# Shaping a minibinder against phosphoglycerate mutase

A phenylalanine on a target helix, with several binder side chains gathered around its ring, is the landmark of this site. The target is 2,3-diphosphoglycerate-dependent phosphoglycerate mutase from Bacillota, and the binder has 70 residues. All structures here are computed predictions, and all outcomes are calculated from their interfaces rather than measured.

Target sequence: MKSYIIHFIRHGSIDETLSGKYIGTTDVPLSDKGKMELRKLDYEYRYPGCQAVFTSPLKRCTQTCKILYPEQNPLVIANLSECNFGEWEGKTANDLNGDENFQKWLAGDPSVKPPRGESNADFTRRICKMFESIVEGLIKTGTTESVIITHGGVIMTLLAVYGMPQAKPFEWVMDNGFGYSVRITPQLWQRDKIMEVFSVIPEKKDVED

Starting binder: MRRKRFRALSRREAEEVLDRLAEEFLSLVERMPDYVFYVDDDGDIYLVPLGSHAFRVVFRGDEVDIEPVR

Backbone model:
Amino acid sequence: MKSYIIHFIRHGSIDETLSGKYIGTTDVPLSDKGKMELRKLDYEYRYPGCQAVFTSPLKRCTQTCKILYPEQNPLVIANLSECNFGEWEGKTANDLNGDENFQKWLAGDPSVKPPRGESNADFTRRICKMFESIVEGLIKTGTTESVIITHGGVIMTLLAVYGMPQAKPFEWVMDNGFGYSVRITPQLWQRDKIMEVFSVIPEKKDVED
Amino acid sequence: MRRKRFRALSRREAEEVLDRLAEEFLSLVERMPDYVFYVDDDGDIYLVPLGSHAFRVVFRGDEVDIEPVR
């Protein structure tokens, strides 16, 4: 029975002045500090090897990919992009406090969307469809170990939908440059669309005293 | 980093967090019909409204902000 391992990695840090703002499709790069943090992580930690790399097209993800997997030729997947926050891009929760659509969105209406953006329902549908296509392709090609470089929102959503143990999206929170490894067995996946979350990545290297 | 574990804050604990929130964020929270504060095993606090979205509560000296979890 063949297992398929997928490593999800959240992109590195962006400019700290954007902290608190909704950044989805706004194509901001890694900050200089974010690049240095990734290089330090790569030195101190063990990022997994892989046969294939998939990346979001957004600059912060492609830059992360180049730093962590410089010898790989990644597949750029449009639907690995973060949620499109539309007119909410670049705004904080405080900026949006008077917006009735924002209030309904917070209250859990999955069809409410940022103007010219994506609803949570549409976002979830596109990333799930994309991920199921990736898994199908990995099984068909026998690619048993791969990396997906994407965004926190994408990773948390996919783990909430497919992951074992079952948890709410926020419980899968991760720092920039970190992520999770999952194991898919084709029988369980085809029957129940379940993947086992078995590690946080990267793992710190053993340090002898 | 290890996988984090979470617990809901008690009513008393949640009131202490609310007392420290900046006034504009308190206004935002007061409009939410339902929410829960959680704390992870590192001590980080999260504000989770009924929907799928969450905020991290960020302490910066005497100021307390919220940031989207994405």

That landmark is target Phe170. Each trial changes binder residues in the reference, meaning the best design so far.

## Trial 1: Pro50

Proline in place of Leu50 ranks better and becomes the reference. Leucine only grazes target Leu106 and Ala107, whereas proline rests against Ala107. Its ring restricts the backbone and may steady this binder loop.

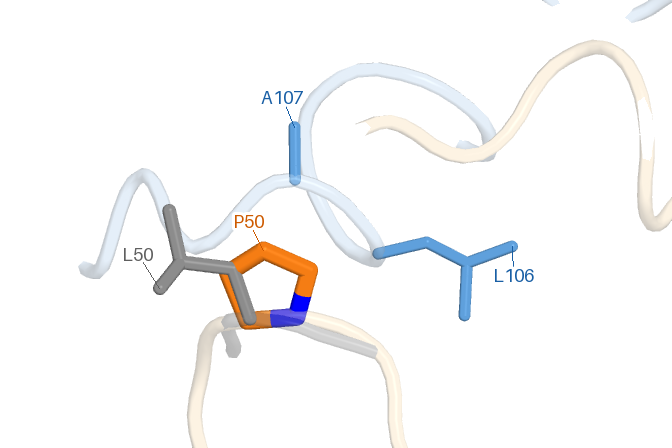
Proline (orange) replaces Leu50 (gray) beside target Leu106 and Ala107 (blue). In every panel, a dashed line is a polar contact in that particular model; the text goes by what most predictions agree on, which may be fewer bonds.

## Trial 2: Lys54

Lysine in place of Ala54 underperforms badly in silico. The loop alanine sits against target Phe170, but the variant yields no reliable pose. A long, charged side chain probably fits poorly beside that ring.

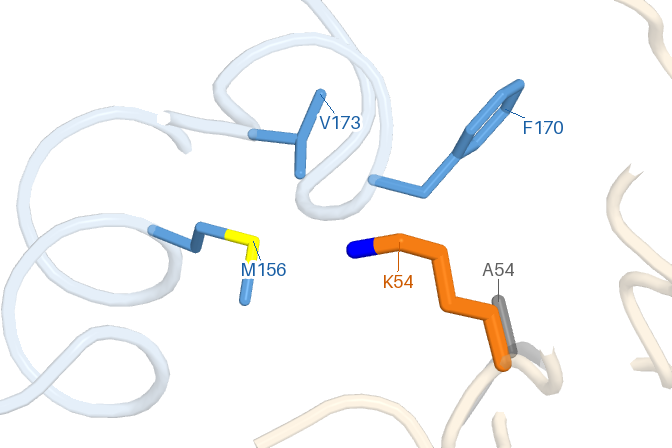
Lysine replaces Ala54 near target Met156, Phe170 and Val173.

## Trial 3: Gln6

With glutamine in place of Phe6, the design ranks far worse. The phenylalanine, on the first strand, contacts target Phe170 and Glu171, while the variant cannot be placed with confidence. Losing aromatic cover with nothing to compensate may be the cause.

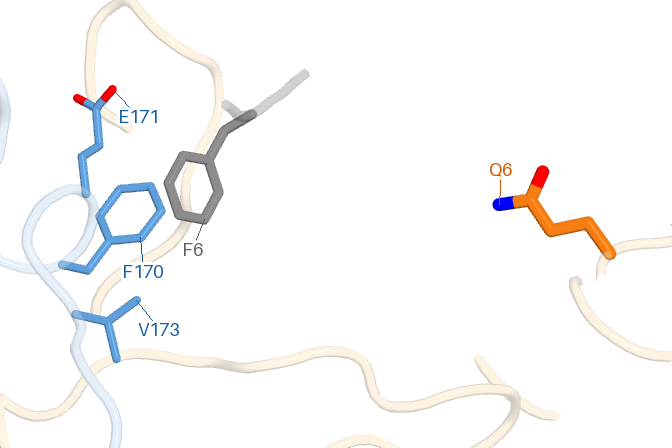
Glutamine replaces Phe6, overlaid on the earlier pose near target Phe170, Glu171 and Val173.

## Trial 4: Trp2, Tyr28, Asn31, Val55

Tryptophan in place of Arg2, tyrosine in place of Leu28, asparagine in place of Arg31 and valine in place of Phe55 leave the ranking about level, so the reference stays. On the second helix, Tyr28 hydrogen-bonds to the backbone of target Ala93, while Asn31 loses arginine's bond to target Asn97. Trp2 settles against target Val200, but Val55 withdraws from target Ala93 and Leu106. Gains and losses plausibly cancel.

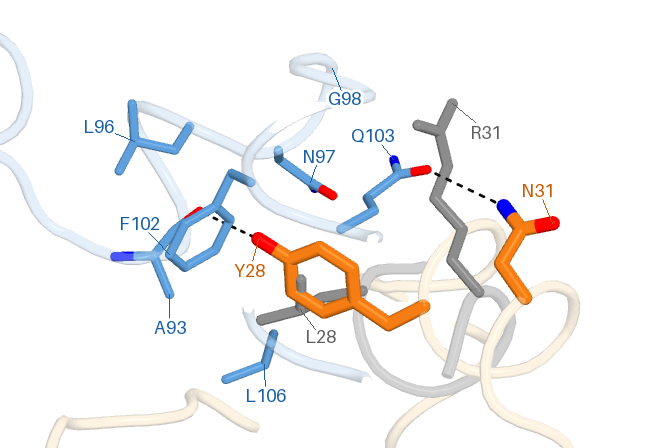
Tyrosine replaces Leu28 and asparagine replaces Arg31 near target Ala93, Asn97 and Gln103.

## Trial 5: Ile38

Isoleucine in place of Tyr38 makes predicted binding much weaker. This second-strand position still touches target Phe170 but, lacking a hydroxyl, drops its hydrogen bond to target Lys168. Binder His53 also loses hold of target Tyr22, so the cost may extend beyond the changed residue.

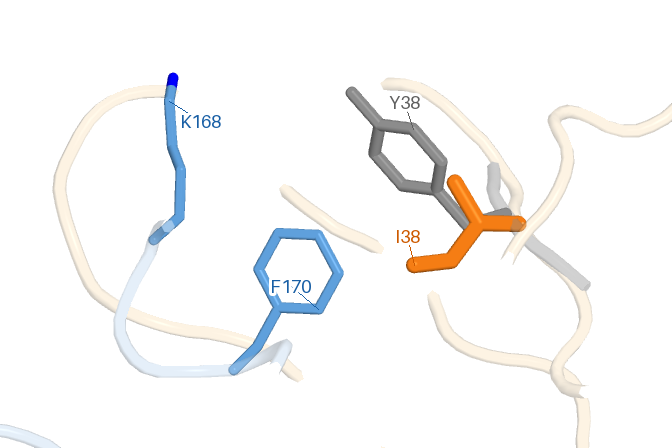
Isoleucine replaces Tyr38 beside target Lys168 and Phe170.

## Trial 6: Lys3, Ile6, His28, Met70

Lysine in place of Arg3, isoleucine in place of Phe6, histidine in place of Leu28 and methionine in place of Arg70 rank far worse together. Lys3 and Ile6 keep the old contacts, but His28 leaves target Ala93 and Asn97 for Gln103. Met70 gives up a salt bridge to target Glu82 and gains a backbone bond to target Arg10. The whole pose shifts, and no single change can be blamed.

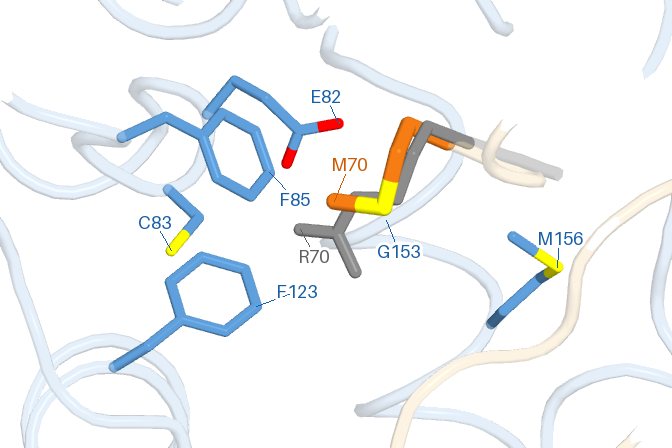
Methionine replaces Arg70 near target Glu82 and Phe85.

## Trial 7: Thr6, Phe40, Met52, Ile70

Threonine in place of Phe6, phenylalanine in place of Asp40, methionine in place of Ser52 and isoleucine in place of Arg70 outperform the reference in silico. All four carry forward.

Thr6 keeps the contacts with target Phe170 and Glu171 and adds a hydrogen bond to the latter. Phe40 reaches both from the second strand, where aspartate had no stable partner, perhaps supplying the aromatic cover that position 6 gives up. Met52 trades a hydrogen bond to target Asn120 for nonpolar contact with Pro169. Terminal Ile70 leaves target Glu82 and Phe85 for Tyr22, and its backbone bonds to target Arg10. The credit belongs to the group.

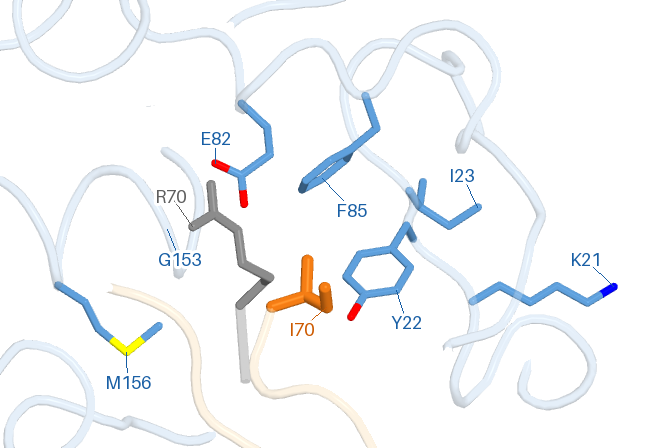
Isoleucine replaces Arg70 near target Tyr22, Glu82 and Phe85.

## Trial 8: Phe6, Asp27, Leu52, Lys63

Phenylalanine in place of Thr6, aspartate in place of Ser27, leucine in place of Met52 and lysine in place of Glu63 weaken predicted binding. Positions 6 and 27 lose their hydrogen bonds to target Glu171 and Asn97, respectively, which may explain the decline. Leu52 still meets target Pro169, and position 63 makes no lasting contact either way.

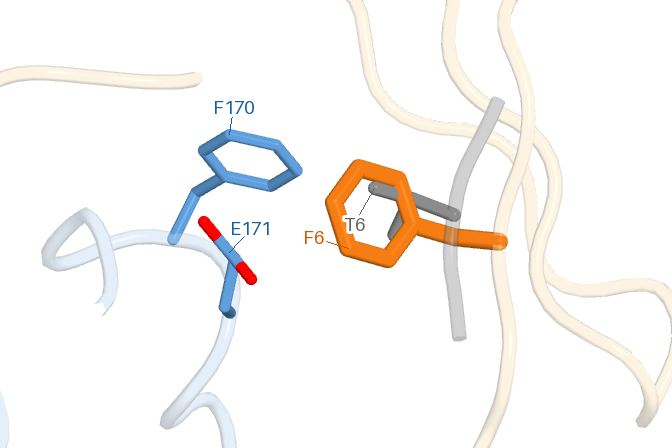
Phenylalanine replaces Thr6 beside target Phe170 and Glu171.

## Trial 9: Tyr70

Tyrosine in place of Ile70 ranks about the same and is not kept. It hydrogen-bonds to the backbone of target Lys21 and Ile23 and reaches Glu82 and Phe85, while the bond to target Arg10 disappears. Extra contacts need not improve a design.

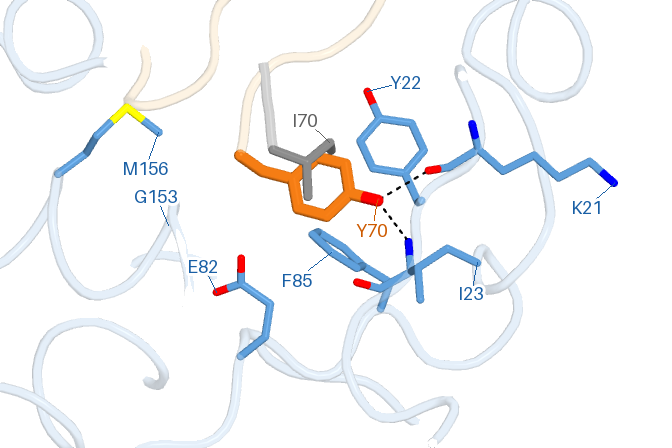
Tyrosine replaces Ile70 near target Lys21, Tyr22 and Ile23.

## Trial 10: Leu25, Met31, Gln32, Gln52

With leucine in place of Phe25, methionine in place of Arg31, and glutamine in place of both Met32 and Met52, predicted binding is far weaker. Leu25 still touches target Asn94, and Gln32 gains hydrogen bonds to target Gln103. However, Met31 loses the bond to target Asn97, Gln52 only brushes target Pro169, and binder Met1 slips off target Val197, Phe198 and Ser199. These losses seem to outweigh the gains.

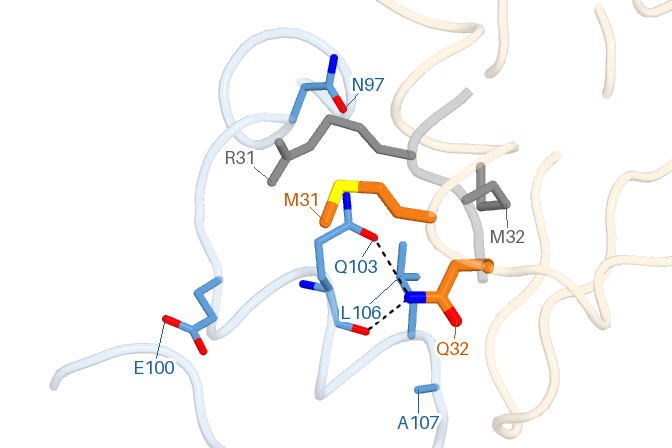
Methionine replaces Arg31 and glutamine replaces Met32 near target Asn97 and Gln103.

## Trial 11: Arg24, Glu27, Gln53, Phe70

Arginine in place of Glu24, glutamate in place of Ser27, glutamine in place of His53 and phenylalanine in place of Ile70 roughly tie with the reference, which stands. Arg24 and Glu27 bond through their backbones to target Asn94 and Asn97. Gln53 reproduces histidine's contacts, including the hydrogen bond to target Tyr22, and Phe70 stays against that same ring. Such similar contacts may account for the tie.

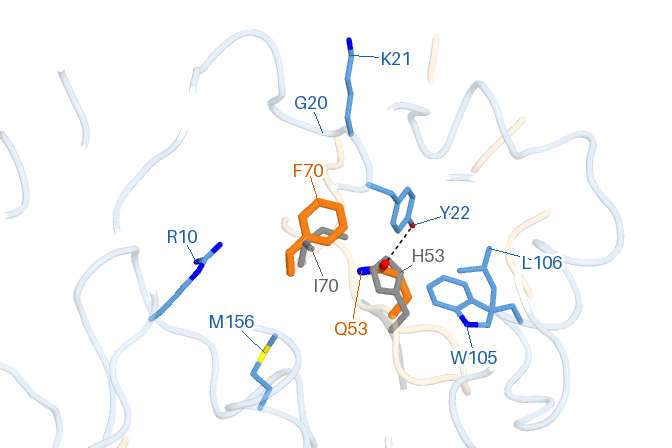
Phenylalanine replaces Ile70 and glutamine replaces His53 near target Tyr22, Trp105 and Leu106.

## Trial 12: Phe33

Phenylalanine in place of Pro33 underperforms in silico. The loop proline nestles against target Leu106 and Ala107, while the larger ring finds no steady partner. Binder Arg31 also loses its bond to target Asn97, suggesting that proline helps shape this stretch.

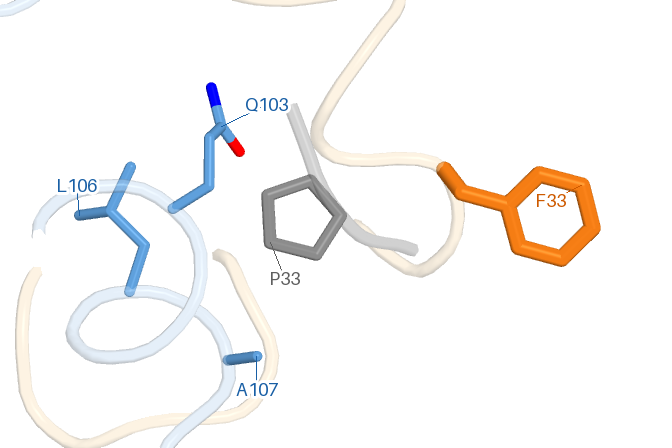
Phenylalanine replaces Pro33 near target Gln103, Leu106 and Ala107.

## Trial 13: Arg22, Thr40, Phe50, Arg70

Arginine in place of both Ala22 and Ile70, threonine in place of Phe40 and phenylalanine in place of Pro50 rank far worse. Thr40 loses target Phe170 and Glu171, a plausible cost, and binder Met1 again leaves target Val197 through Ser199. Phe50 retains target Ala107 and adds Gly108, Arg70 moves from target Tyr22 to Phe85, and position 22 remains without a stable contact.

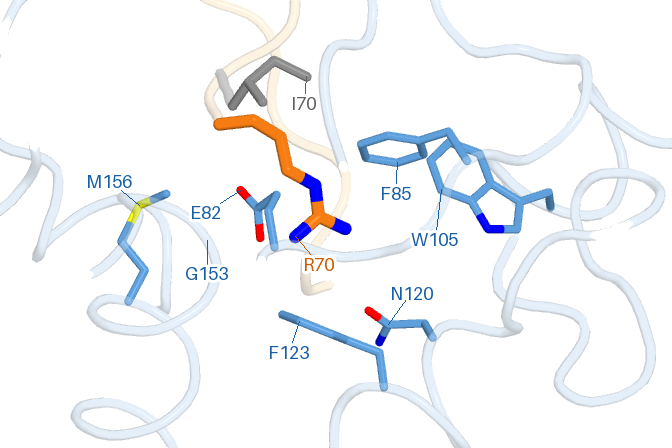
Arginine replaces Ile70 near target Glu82 and Phe85.

## Trial 14: Ile54

Isoleucine in place of Ala54 gives weaker predicted binding. It still touches target Phe170, but binder Tyr46 loses that ring and Thr6 no longer lies against target Glu171. Taken with the lysine result, this suggests that space here is tight.

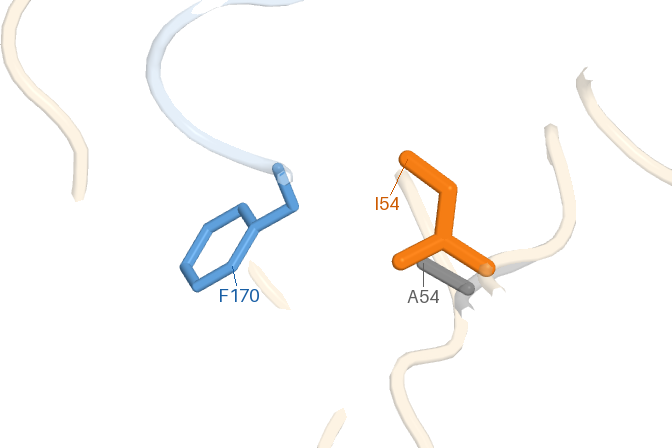
Isoleucine replaces Ala54 beside target Phe170.

## Trial 15: Trp70

Tryptophan in place of Ile70 leaves the ranking essentially unchanged and is not adopted. It exchanges target Arg10 and Tyr22 for a largely nonpolar patch including Phe85, Phe123 and Met156. Meanwhile, binder His53 loses target Tyr22 and Leu106, possibly offsetting the new contacts.

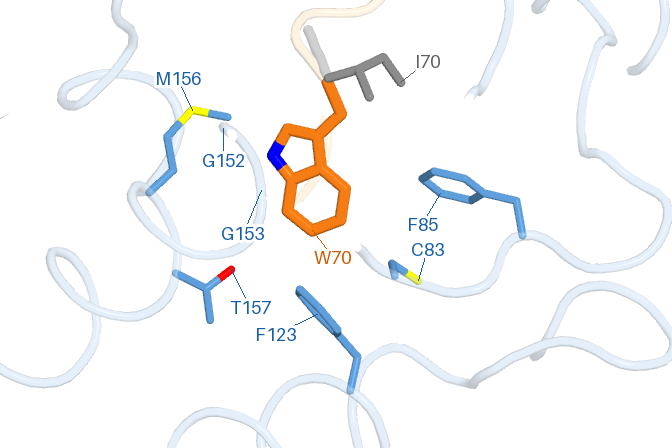
Tryptophan replaces Ile70 near target Phe85, Phe123 and Met156.

## The final design

The best design comes from trial 7 and ranks far better than the start. It carries Thr6, Phe40, Pro50, Met52 and Ile70.

Final binder: MRRKRTRALSRREAEEVLDRLAEEFLSLVERMPDYVFYVFDDGDIYLVPPGMHAFRVVFRGDEVDIEPVI

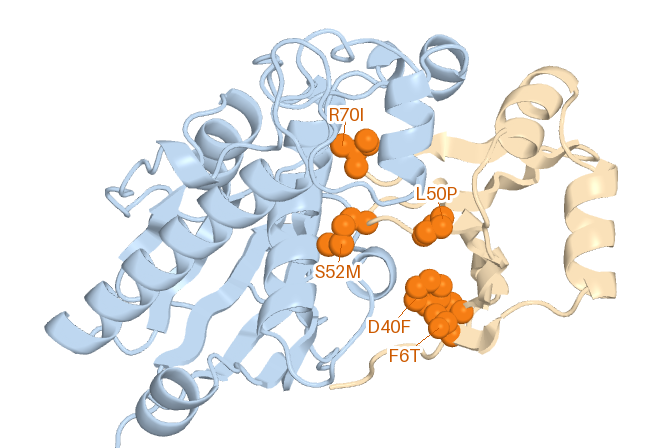
The final complex shows the target in pale blue, the binder in pale orange and the changed side chains as orange spheres.

## What this target wants

The predictions favor surrounding target Phe170 with the binder's aromatic Tyr38, Phe40 and Tyr46, plus a small alanine at 54. Threonine suits position 6 in the combination that includes Phe40 and Met52. Against target Leu106 and Ala107, they favor compact prolines at binder positions 33 and 50.

The best model also has hydrogen bonds from binder Ser27 and Arg31 to target Asn97, and from binder His53 to target Tyr22. Position 70 is permissive, with isoleucine and aromatic residues ranking alike.

The predictions argue against bulk or charge at 54, phenylalanine at 33, isoleucine at 38, and glutamine as a lone change at 6.